The starting design was an antibody Fv directed at an S24 family peptidase from an Alphaproteobacteria bacterium. Every structure and every statement about binding here comes from computational prediction, not from measurement.

Target sequence: MTGTEPIPVRSAARGGGDQEMFLEDGPIGYTPRPSNLNGVRGAYAIYMIGDSMEPRYQQGWLLHVNPFKPAIRGRDVVVYKKDKAALIKQFVGWERDALVLRQLNPARELKIPREEVAEVHLVVGVDQEG

Starting design: VH: QVQLVQSGAEVKKPGSSVKVSCKASGGSFSSSAVGWVRQAPGQGLEWMGVILPFLGLTDYPQRFQGRVTITADESTATAYMELRSLRSDDTAVYYCARNDPESGSPHAFPYWGQGTLVTVSS VL: DIQMTQSPSSLSASVGDRVTITCRASDMDEDFLNWYQHKPGEAPKLLIYSASNLQTGVPSRFSGSGSGTDFTLTINNLQPEDFATYYCQQDDDTPLSFGGGTKVEIK

Binder residues are marked H: for the heavy chain and L: for the light chain, numbered sequentially along each; target residues have no prefix.

The Fv sat across two patches. On the target loop running from Pro67 to Ile72, Phe68 was surrounded by H:Val50, H:Leu52, H:Asp59, H:His107 and L:Thr94, while L:Phe32 covered Pro70 and Ile72. On a mostly strand-built surface, CDR-H2 placed H:Phe54 against Tyr80, Lys82, Lys84, Ala118 and Glu119, with its backbone hydrogen-bonded to Glu119. Further hydrogen bonds reached Arg41, Lys69 and Arg114.

## Round 1: H:Ser30Ile and L:Glu30Gly

My read on H:Ser30Ile with L:Glu30Gly was probably no real difference in predicted affinity. In CDR-H1, the serine had only grazed Glu119, whereas the larger isoleucine rested against Lys82. In CDR-L1, glycine gave up the glutamate's contact with Ile72. H:Leu52 also reached Glu119. A gain and a loss may have cancelled, or neither may have mattered much. The starting design remained the running best.

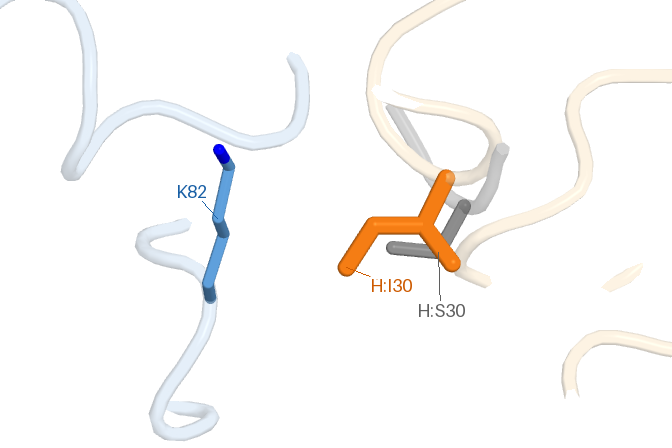
H:Ser30Ile beside Lys82, with the old side chain in gray, the new one in orange and the target in blue. In every panel, a dashed line is a polar contact in that particular model; the discussion ignores those that don't recur across predictions.

## Round 2: H:Leu55Ile

When H:Leu55Ile was modeled, the complex was destabilized. This CDR-H2 leucine had leaned on Tyr80, but isoleucine met His121 instead. Next door, H:Phe54 lost its backbone hydrogen bond to Glu119, although H:Leu52 gained contact with that residue. Isoleucine is the same size as leucine but branches closer to the backbone, which may have unsettled the loop tip. The change was dropped.

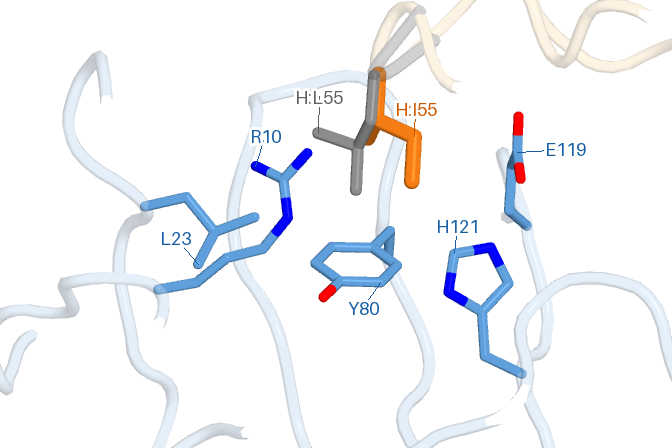
H:Leu55Ile among Arg10, Leu23, Tyr80, Glu119 and His121.

## Round 3: H:Ser30Ile and H:Ser103Thr

For H:Ser30Ile with H:Ser103Thr, the model expected binding to rise. This time H:Ile30 merely brushed Glu119, as the serine had. In CDR-H3, the threonine lost the serine's faint touch on Arg114, and H:Leu52 again reached Glu119. These contacts did not explain the gain, and neither change could be credited alone. Both were carried forward in the new running best.

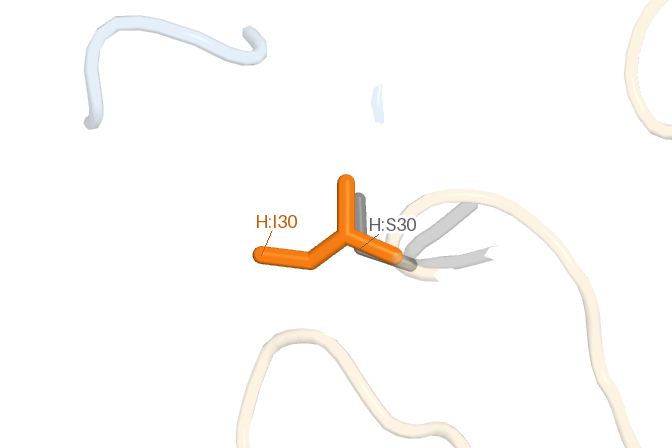
H:Ser30Ile, with no target residue close enough to be drawn.

## Round 4: H:Ser105Asn

When introduced into this binder, H:Ser105Asn had essentially no effect on predicted binding. Neither side chain at this CDR-H3 position held a steady contact with the target, so one small polar group probably served as well as another. The serine stayed.

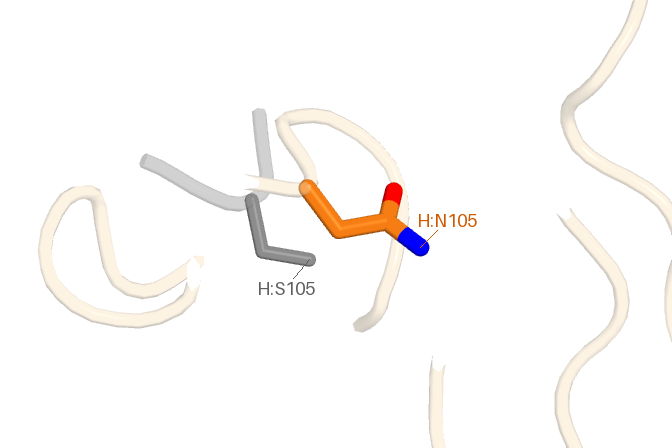
H:Ser105Asn, with no target residue near enough to show.

## Round 5: L:Asp92Tyr

The L:Asp92Tyr variant was expected to bind the target more tightly than the running best. The CDR-L3 aspartate had made both a backbone hydrogen bond and a salt bridge to Lys69. Tyrosine kept the backbone bond but could not keep the charge pair. L:Asp93 took up a salt bridge with Lys69, while L:Asp29 lost its own.

The lysine thus still had an acidic partner. Thinning a crowded group of carboxylates may have helped, as may placing a ring near the lysine's long aliphatic stem. This variant became the running best.

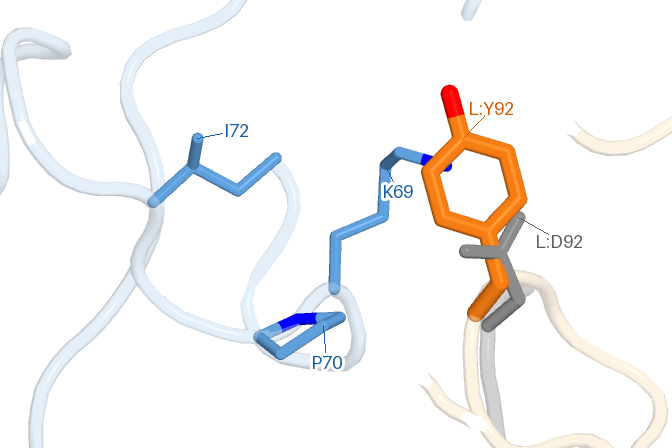
L:Asp92Tyr next to Lys69, Pro70 and Ile72.

## Round 6: H:Ser31Thr and H:Leu52Ile

My read on H:Ser31Thr with H:Leu52Ile was probably a large loss in predicted affinity. The CDR-H1 threonine kept the contact with Ala118 and added Lys82. In CDR-H2, isoleucine touched Pro67, Phe68 and Glu119, just as leucine had. However, H:Phe54 lost its backbone hydrogen bond to Glu119, as in round 2. Extra branching near the backbone may have shifted the loop, though the responsible change could not be singled out. Neither was kept.

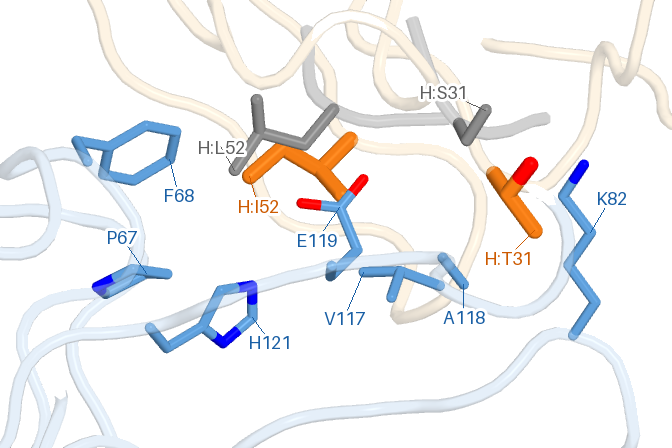
H:Leu52Ile and H:Ser31Thr with Pro67, Phe68, Lys82, Ala118 and Glu119.

## Round 7: H:Leu52Tyr and H:His107Leu

When H:Leu52Tyr and H:His107Leu were modeled together, the complex was strongly destabilized. Tyrosine retained Phe68 and Glu119 but lost Pro67. In CDR-H3, the histidine had lain against Phe68 and hydrogen-bonded to its backbone; leucine, with no polar side-chain atoms, lost the bond and hardly reached the residue. A new hydrogen bond from H:Gln65 to Arg41 did not compensate. Both changes loosened the hold on Pro67 and Phe68, a plausible cause of the drop, and both were discarded.

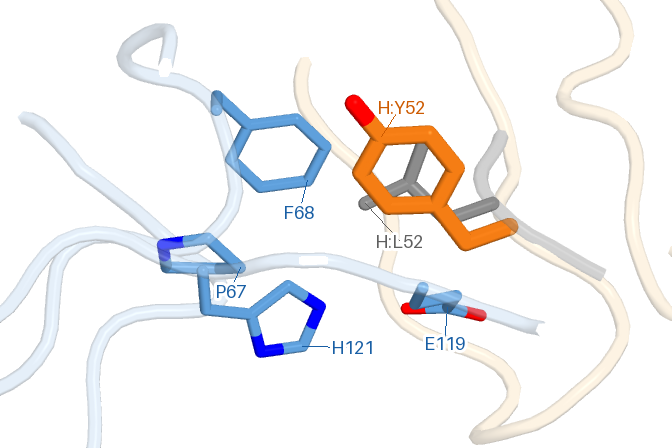
H:Leu52Tyr near Pro67, Phe68, Glu119 and His121.

## Round 8: H:Phe54Leu

For H:Phe54Leu, the model expected binding to hold. Leucine kept Tyr80, Lys84 and Glu119, including the backbone hydrogen bond, while letting go of Lys81, Lys82 and Ala118. H:Leu55 moved from Tyr80 to Arg10, and H:Asp59 lost its hydrogen bond to the Arg41 backbone. A smaller hydrophobic side chain apparently sufficed with the backbone still anchored. The running best kept its phenylalanine.

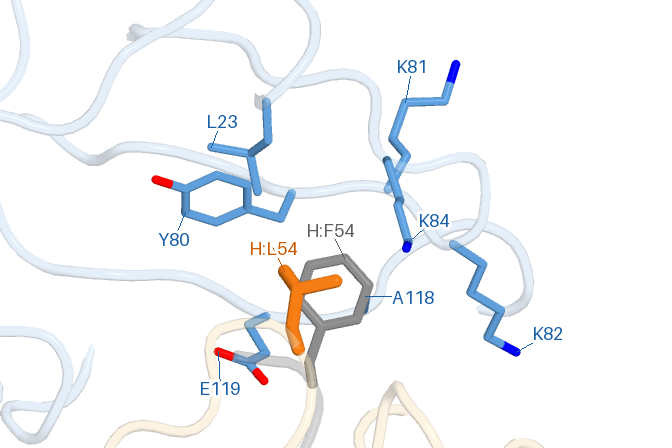
H:Phe54Leu facing Tyr80, Lys81, Lys82, Lys84, Ala118 and Glu119.

## Round 9: H:Leu52Phe and H:Pro53Arg

Introduced together, H:Leu52Phe and H:Pro53Arg severely impaired predicted binding. Like tyrosine before it, phenylalanine touched Phe68 and Glu119 but not Pro67. The arginine only skimmed Glu119, as proline had, and formed no salt bridge. Arg41 gained a hydrogen bond from H:Gln65 but lost its contacts with H:Asp59 and H:Tyr60. An aromatic ring may fit poorly at H:52, though the arginine could share the blame. The pair was dropped.

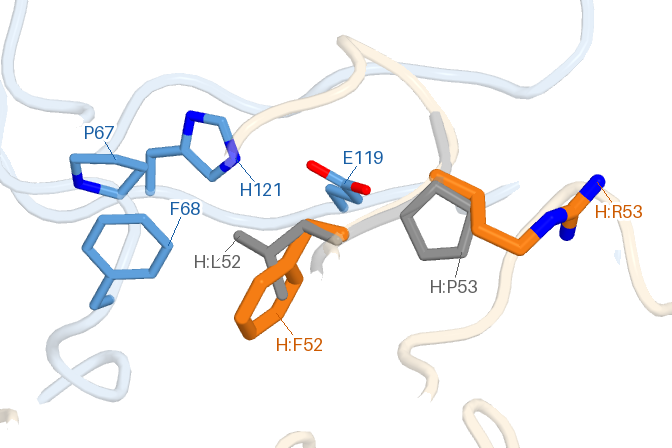
H:Leu52Phe and H:Pro53Arg with Pro67, Phe68, Glu119 and His121.

## Round 10: L:Phe32Tyr

The L:Phe32Tyr variant was expected to bind more weakly than the running best. The CDR-L1 ring still covered Pro70 and Ile72, and its new hydroxyl hydrogen-bonded to the Ala71 backbone. The contacts alone therefore did not account for the loss. Possibly, stripping water from a hydroxyl at this nonpolar patch cost more than the bond returned. Phenylalanine was retained.

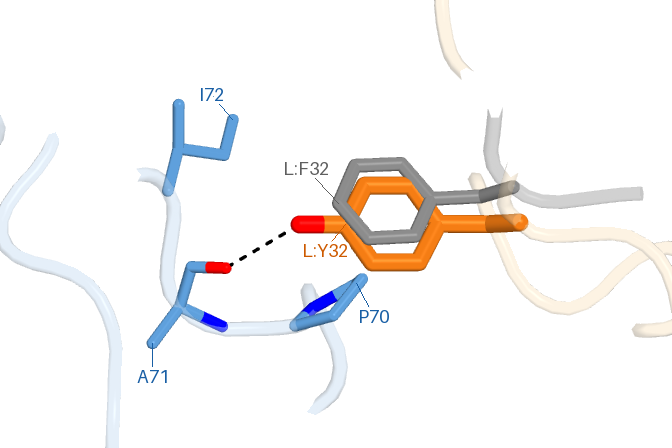
L:Phe32Tyr over Pro70, Ala71 and Ile72.

## Round 11: H:Pro53Val

My read on H:Pro53Val was probably a gain in predicted affinity. Valine made no more than the glancing contact with Glu119 that proline had made, but H:Leu55 gained a backbone hydrogen bond to that residue. Removing the proline ring may have let CDR-H2 settle against the target strand. Arginine had also removed the ring, but it was much larger, charged and paired with another change. The valine variant became the running best.

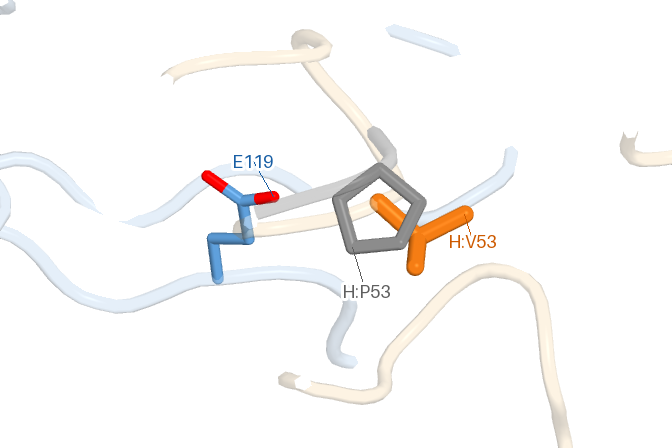
H:Pro53Val beside Glu119.

## Round 12: L:Asn53Ser

When L:Asn53Ser was modeled, the complex was essentially unaffected. This CDR-L2 position had no lasting contact with the target before or after, which probably explained the indifference. The change was not kept.

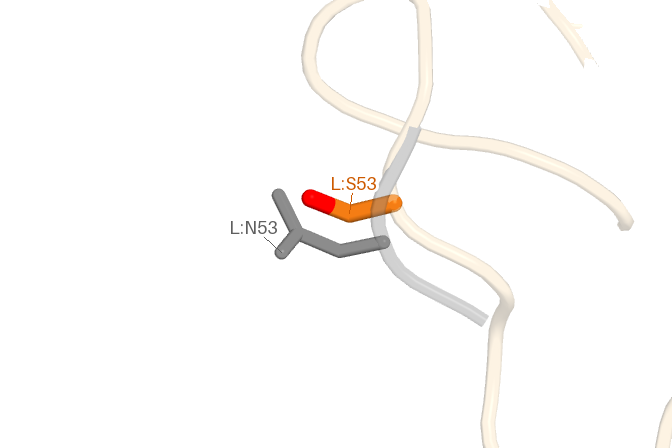
L:Asn53Ser, with no target residue within drawing range.

## Round 13: H:Phe54Leu

For H:Phe54Leu, now alongside H:Val53, the model again expected binding to hold. Leucine preserved the backbone bond to Glu119 and the ring's other contacts except Lys82, which H:Ser31 picked up. H:Leu55 reached Leu23, while L:Tyr92 no longer lay against Lys69. The repeat supported the idea that H:54 did not need to be aromatic. The running best was unchanged.

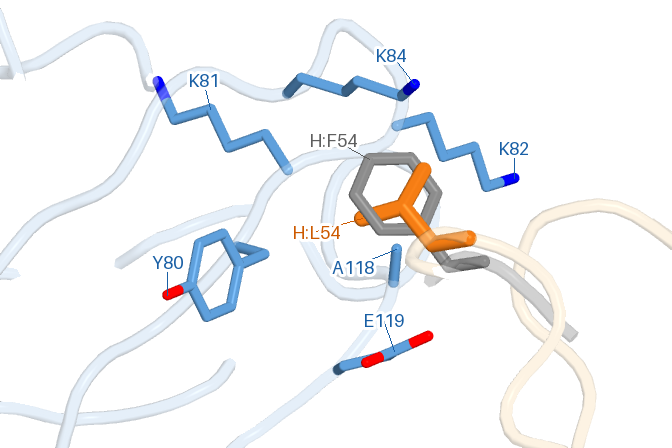
H:Phe54Leu amid Tyr80, Lys82, Lys84, Ala118 and Glu119.

## Round 14: L:Phe32Asp

When introduced into this binder, L:Phe32Asp greatly impaired predicted binding. The short, charged aspartate lost Ile72 and scarcely touched Pro70. Lys69 lost both its packing with L:Tyr92 and its salt bridge with L:Asp93. Farther away, H:Leu55 lost its backbone bond to Glu119, although H:Leu52 regained contact there. Together with round 10, this suggested that Pro70 and Ile72 preferred a large, wholly nonpolar partner. The change was discarded.

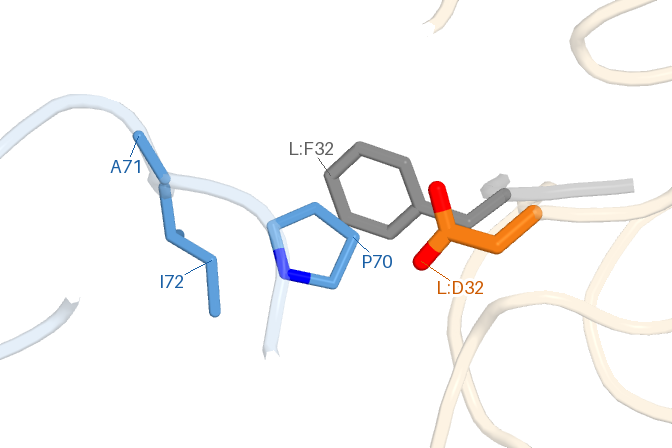
L:Phe32Asp opposite Pro70, Ala71 and Ile72.

## Round 15: H:Ser32Ala and H:Phe54Leu

The variant with H:Ser32Ala and H:Phe54Leu was expected to bind about as tightly as the running best. Position H:32, in CDR-H1, had no steady target contact as either residue. H:Leu54 again kept its backbone bond and gave up Lys82, which now rested against H:Ser31 and H:Ser28, the latter losing its hydrogen bond to it.

H:Leu52 gained contact with Glu119, L:Tyr92 lost its packing against Lys69, and H:Leu55 lost its backbone bond to Glu119. That bond was therefore apparently dispensable here, which tempered the explanation for round 11. Neither change was kept.

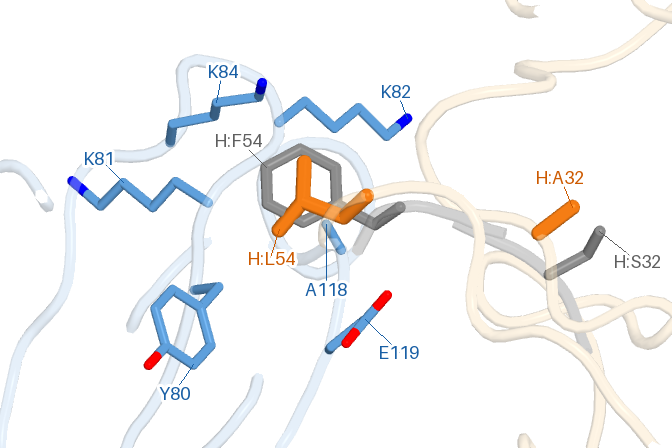
H:Phe54Leu and H:Ser32Ala with Tyr80, Lys82, Lys84, Ala118 and Glu119.

## The final design

The overall best was the round 11 design, carrying H:Ser30Ile, H:Pro53Val, H:Ser103Thr and L:Asp92Tyr. It was predicted to bind far better than the start, and its interface was modeled with confidence.

Final design: VH: QVQLVQSGAEVKKPGSSVKVSCKASGGSFISSAVGWVRQAPGQGLEWMGVILVFLGLTDYPQRFQGRVTITADESTATAYMELRSLRSDDTAVYYCARNDPETGSPHAFPYWGQGTLVTVSS VL: DIQMTQSPSSLSASVGDRVTITCRASDMDEDFLNWYQHKPGEAPKLLIYSASNLQTGVPSRFSGSGSGTDFTLTINNLQPEDFATYYCQQDYDTPLSFGGGTKVEIK

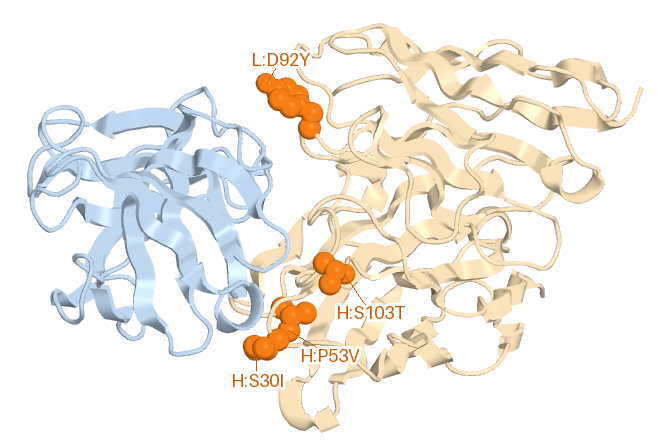
The whole final complex, with the target in pale blue, the binder in pale orange and the side chains that differ from the start as orange spheres.

## What this target wants

On the loop from Pro67 to Ile72, the predictions favored a nonpolar ring at L:32 over Pro70 and Ile72, leucine at H:52 across Pro67 and Phe68, and H:His107 against Phe68. Lys69 was best served by tyrosine at L:92, with L:Asp93 supplying the opposite charge.

On the strand patch, they favored a hydrophobic side chain at H:54, either phenylalanine or leucine, with its backbone bonded to Glu119. Beside it they preferred valine to proline at H:53, and leucine at H:55 against Tyr80. H:Ile30, which met Lys82 in the final model, and H:Thr103 were supported only as a pair. The changes tried at H:105 and L:53, which made no steady contact, offered nothing.

The predictions argued against a hydroxyl or negative charge at L:32, isoleucine at H:55, and changes that break the H:54 backbone bond. Replacing H:Leu52 or H:His107, or placing arginine at H:53, also looked risky, though each was tested only alongside another change.